# Side-chain swaps in a minibinder against RteC

The target is the RteC protein from Bacteroidales, and the starting design is a 79-residue minibinder.

Target sequence: MKALTTHRLLDCFRKAVQEEESISENILSSAYDEFLDYLLQLAKGELPFLEKLRYLYHLEVELDTCLNMAEKTTSKHLHVCLKKAVALVKTEIELLRFSVEHPEYCAVHPATEENNSSVISLHWKSSLVNLMELIASLYYLGVITDGNGNRQSFASLVVAFEGFLHIRIPKPYDLRADLARRKKSLSVLLPKLREAFEKNIINCGIGHG

Starting design: GLTPAERAALEAKLRELKRTRAGLRQMLAPIDRPLEIAAPHPGDPEAREQLETHTKPQKAGQIRLQVVEDQIAAVERAL

Folding the sequences together gives this model.
């Protein structure tokens, strides 16, 4: 851990606020850049969650103290830099907590995606309204969960199908509402899906097609 | 001008920053779409839950991404 680089910015703030020293813009900028590097390395580091959180909360307290003391006598430039440092620490706390609560968003992918070496890409040949009928049906049925068995939201299912079929579904909630306004039948795709399944699974053969 | 050592150090920094940027973009992509879907429907209970879950992390991620983008630009200007 590079504790000295993180405290150089704090030292600049303390000197400016408590000892009323003039801090050159170049020194402050350099210390600020080192602070940014420290925060990024802390986020990437292997420290336990609670240890990272303790470091970040400690930084937040120290920076807030300097900010409260800085109101009347500090330069405008230093005051802006101090506010930015506080905001960055709060940002890092939020991201740290999010990464624990939702590790699925923070999973590391291999360094390079295999764009052109992927197997056959899947595409949807029917209408988006028919696709929405399928997605909404699966959502209402509740059979799709995460690895912990938690039921998935409608938005999560839409995102998953967009990725699976390489499409963008515009205004998914509006499309779902459009299904409720169908005049002849509420379902168009589902009967076709059932018919296709029942016809082919009984025959066991594609050759009768 | 830059010495060969200074240039090599900046190039290494640039590669590290670009890796960090790529990781942030991968983290943000699955957050951005649920928010985009939910945003026009603040009255829908499900959409509201999505907004509540993802708005703060998305904003935090965008702030960190902007910091990294600014660092990349500064290193590119120095090279």
């Amino acid at each position: 851990m590079k504790a000295l680089t993180t405290h150089r910015l704090l030292d600049c703030f303390r000197k400016a606020v408590q000892e009323e020293e003039s801090i050159s813009e170049n020194i402050l900028s350099s210390a600020y850049d080192e602070f940014l590097d420290y925060l990024l390395q802390l986020a990437k580091g292997e420290l336990p969650f609670l240890e990272k959180l303790r470091y970040l909360y400690h930084l937040e307290v120290e920076l807030d103290t300097c900010l409260n003391m800085a109101e009347k006598t500090t330069s405008k430039h230093l005051h802006v830099c101090l506010k930015k440092a506080v905001a960055l620490v709060k940002t890092e706390i939020e991201l740290l907590r999010f990464s624990v609560e939702h590790p699925e968003y923070c999973a590391v992918h291999p360094a390079t995606e295999e764009n052109n070496s992927s197997v056959i890409s899947l595409h949807w040949k029917s209408s988006l309204v028919n696709l929405m009928e399928l997605i909404a049906s699966l959502y209402y049925l509740g059979v799709i969960t995460d690895g912990n068995g938690n039921r998935q939201s409608f938005a999560s299912l839409v995102v998953a199908f967009e990725g699976f079929l390489h499409i963008r579904i515009p205004k998914p909630y509006d499309l779902r509402a459009d299904l409720a306004r169908r005049k002849k039948s509420l379902s168009v795709l589902l009967p076709k899906l059932r018919e296709a399944f029942e016809k082919n699974i009984i025959n066991c053969g594609i050759g009768h097609g | 001008g830059l010495t060969p050592a200074e240039r090599a150090a900046l190039e290494a920094k640039l590669r590290e920053l670009k890796r960090t940027r790529a990781g942030l973009r991968q983290m943000l992509a699955p957050i951005d779409r649920p928010l985009e879907i939910a945003a026009p429907h603040p009255g829908d209970p499900e959409a509201r839950e999505q907004l509540e879950t993802h708005t703060k992390p998305q904003k935090a991620g965008q702030i960190r991404l902007q910091v990294v983008e600014d660092q990349i630009a500064a290193v590119e200007r120095a090279l």

Every structure and binding verdict here comes from prediction, not measurement.

The binder lays two helices across the target. In the middle, its Met27, Pro30, Ile31, His54 and Pro57 cover a patch formed by target Phe98, Tyr105 and Cys106. At one end, binder Lys13, Glu16 and Arg64 form salt bridges with target Asp37, Lys44 and Glu92, respectively. Toward the other, binder Arg33 pairs with target Glu162, and the loop between the helices meets target Tyr173 and Arg176.

Each trial modifies the best design so far, called the reference, and is judged against it.

## 1. Asp44Leu and Arg64Met

Together, Asp44Leu and Arg64Met are predicted to be severely damaging. In the reference, loop residue Asp44 pairs with target Arg176, while Arg64 on helix 2 pairs with target Glu92 and rests against Leu40 and Leu95. The variant has no reliable modelled placement. Losing the salt bridges is a plausible cause, though the swaps cannot be judged separately.

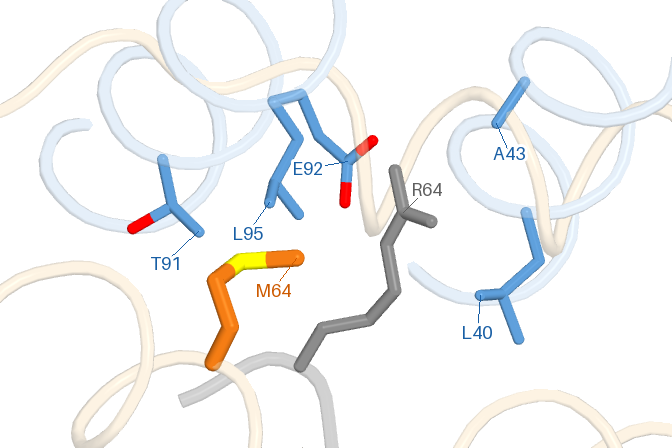
Arg64Met overlaid on the earlier pose near target Leu40, Glu92 and Leu95, with the old side chain gray, the new one orange and target residues blue. Only one of the repeated predictions is pictured each time, with dashes for its possible hydrogen bonds; the text goes by what most predictions agree on, which may be fewer bonds.

## 2. Arg33Ile, Glu46Tyr and Val67Leu

The variant carrying Arg33Ile, Glu46Tyr and Val67Leu is a much poorer predicted binder. Besides pairing with target Glu162, Arg33 hydrogen-bonds to the backbone of Ile169. Binder Glu46 bonds to target Tyr173 and the Phe154 backbone, and Val67 touches target Leu36. Isoleucine cannot reproduce arginine's polar contacts, and tyrosine may crowd its site, but the new pose is too uncertain to tell.

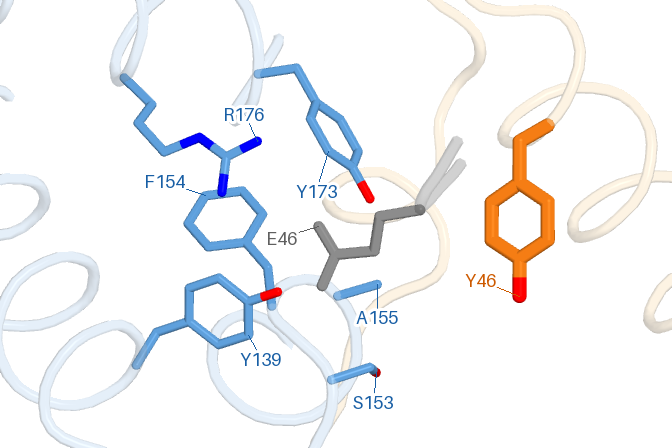
Glu46Tyr superimposed on the earlier pose, among target Tyr139, Phe154 and Tyr173.

## 3. Gln50Lys

With Gln50Lys on helix 2, the design is expected to be a weaker binder. Glutamine hydrogen-bonds to target Ser153 and lies against Ala155. A longer, charged side chain may suit these small, neutral neighbours less well, although lysine's contacts cannot be assigned. The starting design remains the reference.

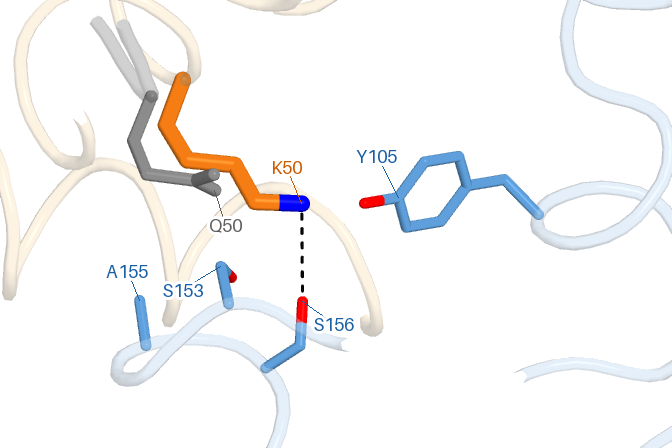
Gln50Lys beside target Ser153, Ala155 and Ser156.

## 4. Met27Leu, His54Phe and Val68Phe

Combining Met27Leu, His54Phe and Val68Phe gives a better predicted binder, which becomes the reference. Leu27 keeps methionine's contact with target Cys106 and adds Phe98. Phe54 gives up histidine's hydrogen bond to target Tyr105 but sits against both that ring and Phe98, a reasonable setting for a nonpolar aromatic group. Phe68 finds no consistent partner, whereas valine touches target Leu40.

Elsewhere, binder Arg64 leaves target Leu40, and Glu46 loses its packing with target Phe154 and its bond to Tyr173. This trial alone cannot credit any one swap.

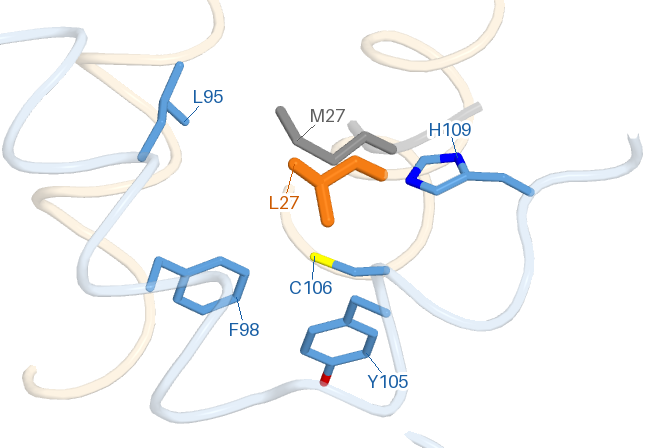
Met27Leu near target Phe98, Tyr105 and Cys106.

## 5. Glu46Phe and Val67Arg

A far weaker binder is expected from Glu46Phe with Val67Arg. In the current reference, Glu46 touches and hydrogen-bonds to target Tyr139, while Val67 meets target Leu36. The swaps remove a hydrogen-bonding group at one end of helix 2 and bring charge to a nonpolar contact at the other. Either could explain why no convincing complex emerges.

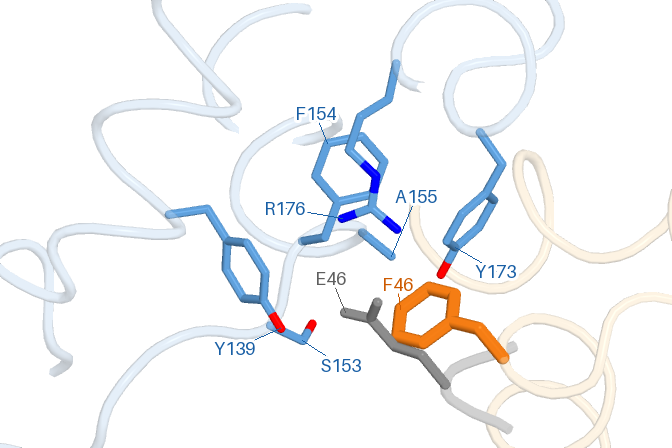
Glu46Phe placed on the earlier pose, with target Tyr139, Phe154 and Arg176.

## 6. Leu27Ile, Arg33Asn and Val67Met

The set Leu27Ile, Arg33Asn and Val67Met is predicted to be highly damaging. In the reference, Leu27 contacts target Phe98 and Cys106, Arg33 reaches target Glu162 and Ile169, and Val67 meets target Leu36. Short, neutral asparagine cannot preserve the salt bridge to Glu162. Altered packing at the other sites may also matter, as the variant's position is unresolved.

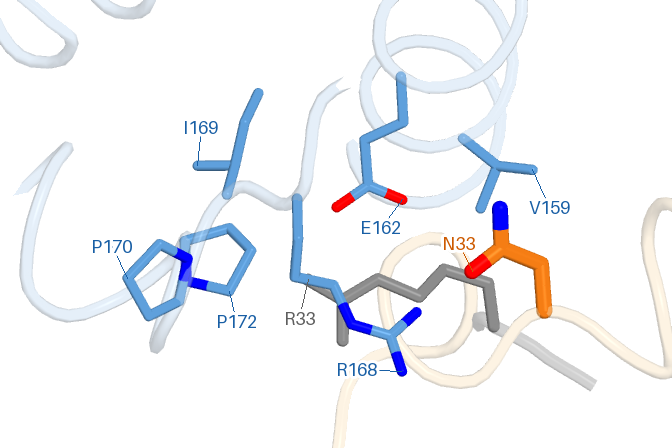
Arg33Asn overlaid on the earlier pose, facing target Glu162, Arg168 and Ile169.

## 7. Arg33Gln, Glu46Asp and Phe54His

Arg33Gln, Glu46Asp and Phe54His jointly yield a much poorer predicted binder. Glutamine removes the charge facing target Glu162, aspartate shortens the acid that reaches target Tyr139, and histidine returns a polar ring to target Phe98 and Tyr105. No dependable pose shows the new contacts. Every replacement of Arg33 so far accompanies a large drop, which suggests that it matters without isolating its role.

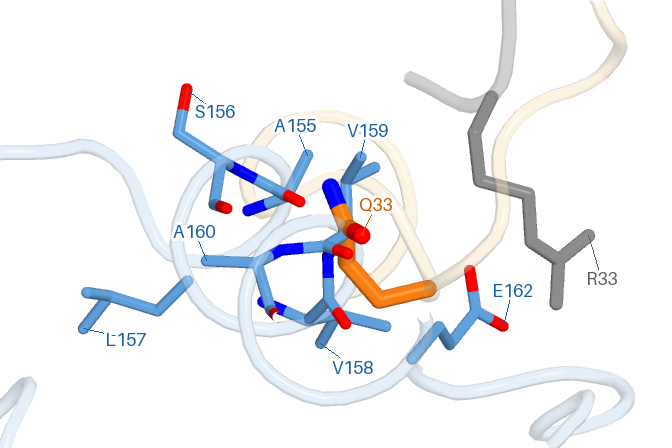
Arg33Gln mapped onto the earlier pose, near target Val158, Val159 and Glu162.

## 8. Leu27Met

Restoring methionine through Leu27Met is predicted to be strongly advantageous, and the swap is kept. Met27 retains leucine's contacts with target Phe98 and Cys106 and also reaches Tyr105. Its flexible, unbranched chain probably fits this aromatic patch better. Binder Asp44 gains contact with target Tyr173, while binder Arg19 comes close to the like charge of target Lys44.

The reference now differs from the start only by His54Phe and Val68Phe, so the gain in trial 4 appears to come from one or both of those.

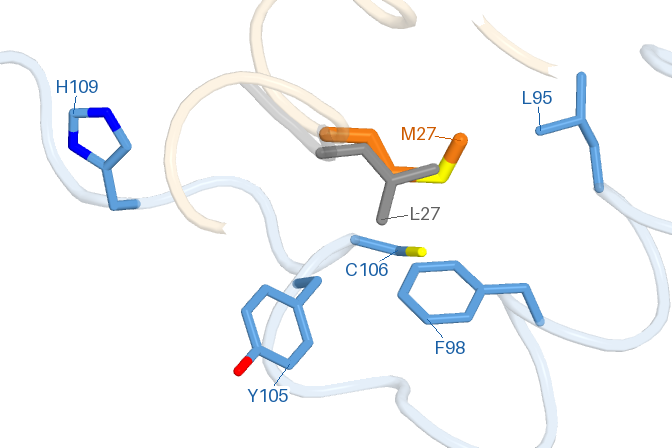
Leu27Met among target Leu95, Phe98, Tyr105 and Cys106.

## 9. Lys13Glu

On its own, Lys13Glu makes a far poorer predicted binder. Lys13, on helix 1, forms a salt bridge with target Asp37. Glutamate would set one acid against another, likely turning attraction into repulsion, and the variant cannot be placed on the target with confidence.

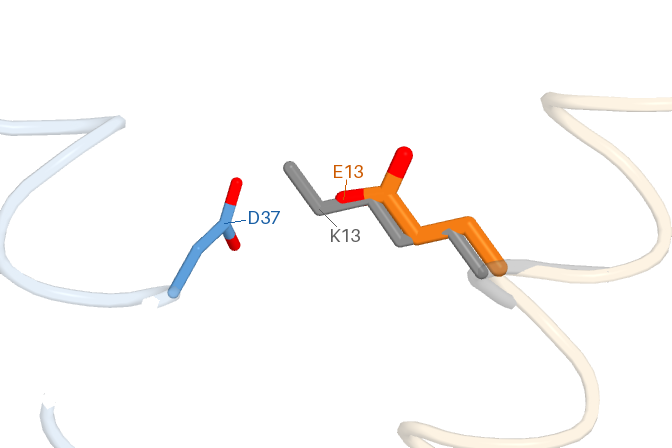
Lys13Glu superimposed on the earlier pose, opposite target Asp37.

## 10. Pro57Lys

The Pro57Lys variant is expected to be a much weaker binder. Pro57, in helix 2, nestles against target Glu94 and Phe98. Lysine might in principle pair with that glutamate, but no trustworthy pose supports this. Proline's compact ring, or its influence on the shape of the helix, may be what the site needs.

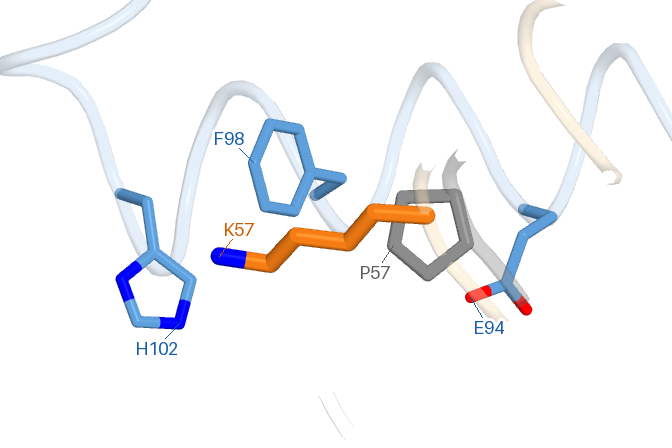
Pro57Lys set on the earlier pose, beside target Glu94, Phe98 and His102.

## 11. Pro30Lys and Glu46Asp

Pro30Lys with Glu46Asp is predicted to be advantageous, and both enter the reference. Like proline, Lys30 lies against target Tyr105, but it also donates hydrogen bonds to the backbone of Glu104 and Ala107.

Before the swap, binder Glu46 bonds to target Tyr139 and pairs with Arg176. Asp46 gives up that salt bridge, bonds to target Tyr139, Tyr173 and the Phe154 backbone, and fits against Tyr139, Ser153 and Phe154. Binder Met27 also gains packing with target Leu95, as does Gln50 with target Ser153. Either swap could supply the improvement, and Asp46 now looks a less likely culprit in trial 7.

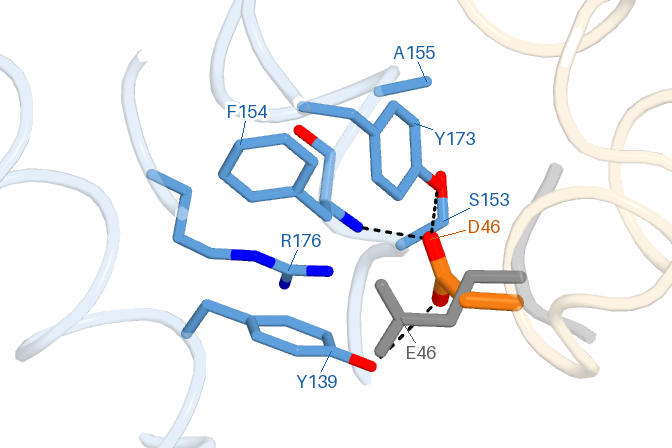
Glu46Asp surrounded by target Tyr139, Ser153, Phe154 and Tyr173.

## 12. Gln26His

Gln26His is predicted to be tolerated, with no clear gain, so the reference stands. On helix 1, glutamine's hydrogen bond to the backbone of target His109 gives way to packing against that residue. Binder Lys30 also loses its bond to target Ala107. The new packing may offset these losses, or the bonds may contribute little.

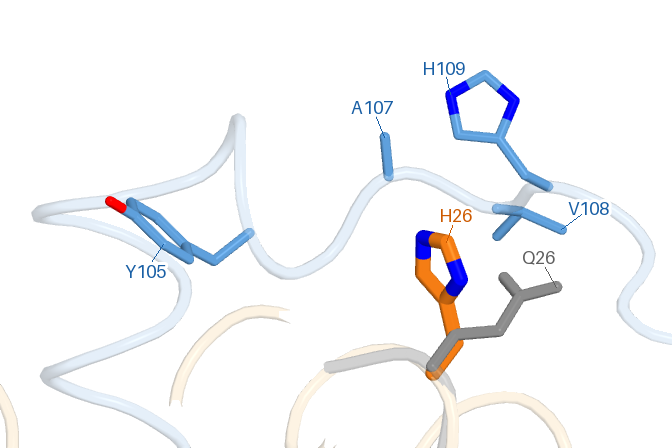
Gln26His next to target Ala107, Val108 and His109.

## 13. Lys30Arg

After Lys30Arg, the design is a comparable predicted binder, and lysine stays. Arginine still rests on target Tyr105 and bonds to the Ala107 backbone, while the backbone bond to Glu104 shifts to Tyr105. Both long, positive side chains seem able to serve these carbonyl groups.

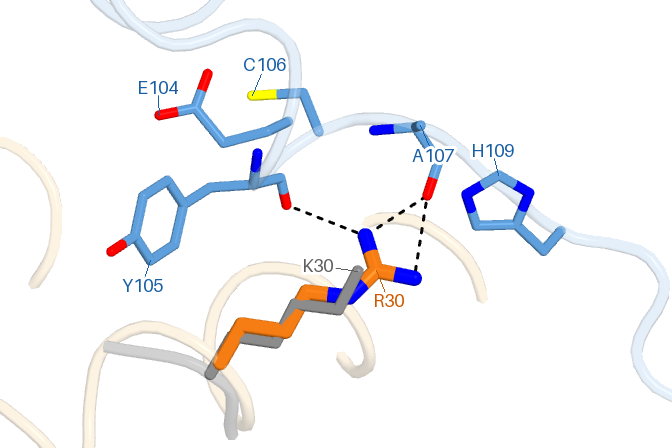
Lys30Arg alongside target Glu104, Tyr105 and Ala107.

## 14. Thr53Ile

Thr53Ile leaves predicted binding about level and is not adopted. Both side chains lean on target His102 from helix 2. They share a branched shape near the backbone, which suggests that threonine's hydroxyl is dispensable here.

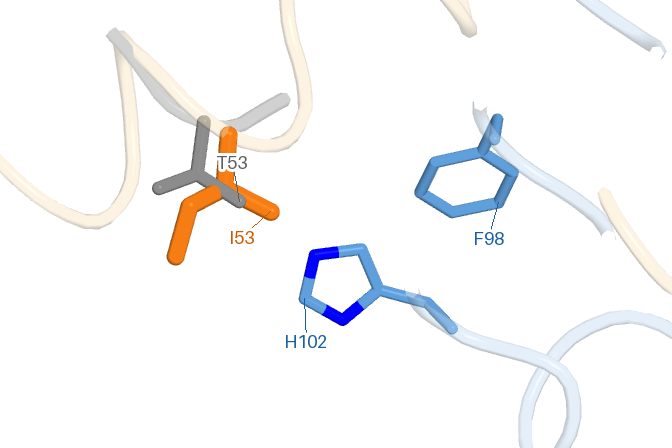
Thr53Ile with target Phe98 and His102.

## 15. Lys30Glu and Ala60Ile

Pairing Lys30Glu with Ala60Ile is expected to give a far weaker binder. Glu30 still touches target Tyr105 but loses the backbone bonds to Glu104 and Ala107, since a carboxylate has no hydrogen to donate. Ile60 keeps alanine's target neighbours, Thr91, Glu94 and Leu95.

Binder Met27 loses target Leu95, while Lys56 gains a salt bridge to target Glu94 and Arg64 gains packing with target Glu92. These additions do not rescue the design. An acid near backbone carbonyls, extra bulk at binder position 60, or both may be responsible.

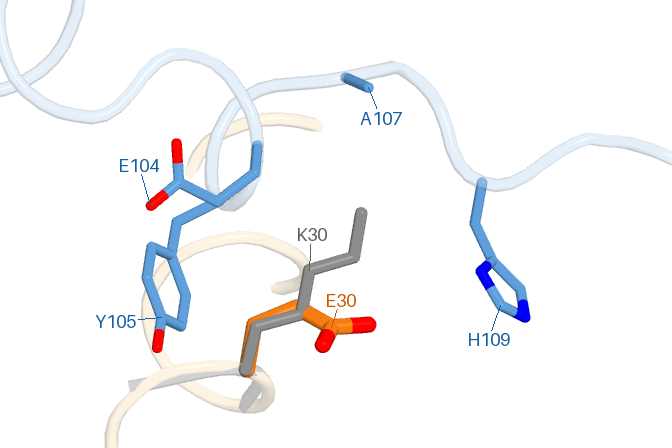
Lys30Glu near target Glu104, Tyr105 and Ala107.

## 16. Ile31Val

Trimming a helix 1 side chain with Ile31Val is predicted to be neutral, leaving the reference unchanged. Valine holds on to target Phe98 but no longer reaches Tyr105. Binder Met27 loses target Leu95, and Lys30 loses its bond to target Ala107. Those particular losses appear affordable, so they probably do not explain trial 15 by themselves.

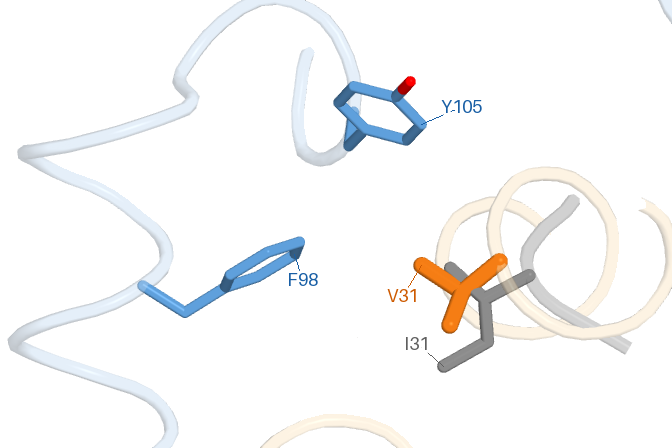
Ile31Val facing target Phe98 and Tyr105.

## The final design

The overall best is the design from trial 11, a far better predicted binder than the start. It carries Pro30Lys, Glu46Asp, His54Phe and Val68Phe, and its interface is modelled with confidence.

Final sequence: GLTPAERAALEAKLRELKRTRAGLRQMLAKIDRPLEIAAPHPGDPDAREQLETFTKPQKAGQIRLQVFEDQIAAVERAL

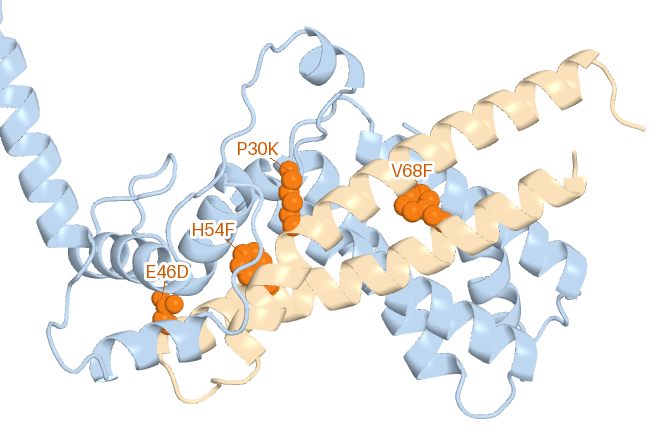
The whole final complex, with the target pale blue, the binder pale orange and side chains that differ from the start as orange spheres.

## What this target wants from a binder

The predictions favor nonpolar cover over target Phe98, Tyr105 and Cys106, supplied by binder Met27, Ile31, Phe54 and Pro57. Single swaps strongly support methionine over leucine at 27 and proline over lysine at 57. Phe54 and Phe68, which touches target Leu40 in the final model, are supported only as a pair.

Around that centre, the predictions favor complementary polar groups. The clearest case is a positive binder residue at 13, opposite target Asp37. Binder Arg33, Asp44 and Arg64 also look worth keeping for their salt bridges, though the evidence comes from combined swaps. Position 30 suits a long hydrogen-bond donor, either lysine or arginine. Position 46 accommodates a short acid between target Tyr139 and Tyr173, and position 50 prefers glutamine to lysine.

Binder positions 26, 31 and 53 tolerate the modest changes tried. The predictions argue against reversing the charge at 13, and against combinations that strip salt bridges, put large aromatic rings at 46, or join an acid at 30 with added bulk at 60.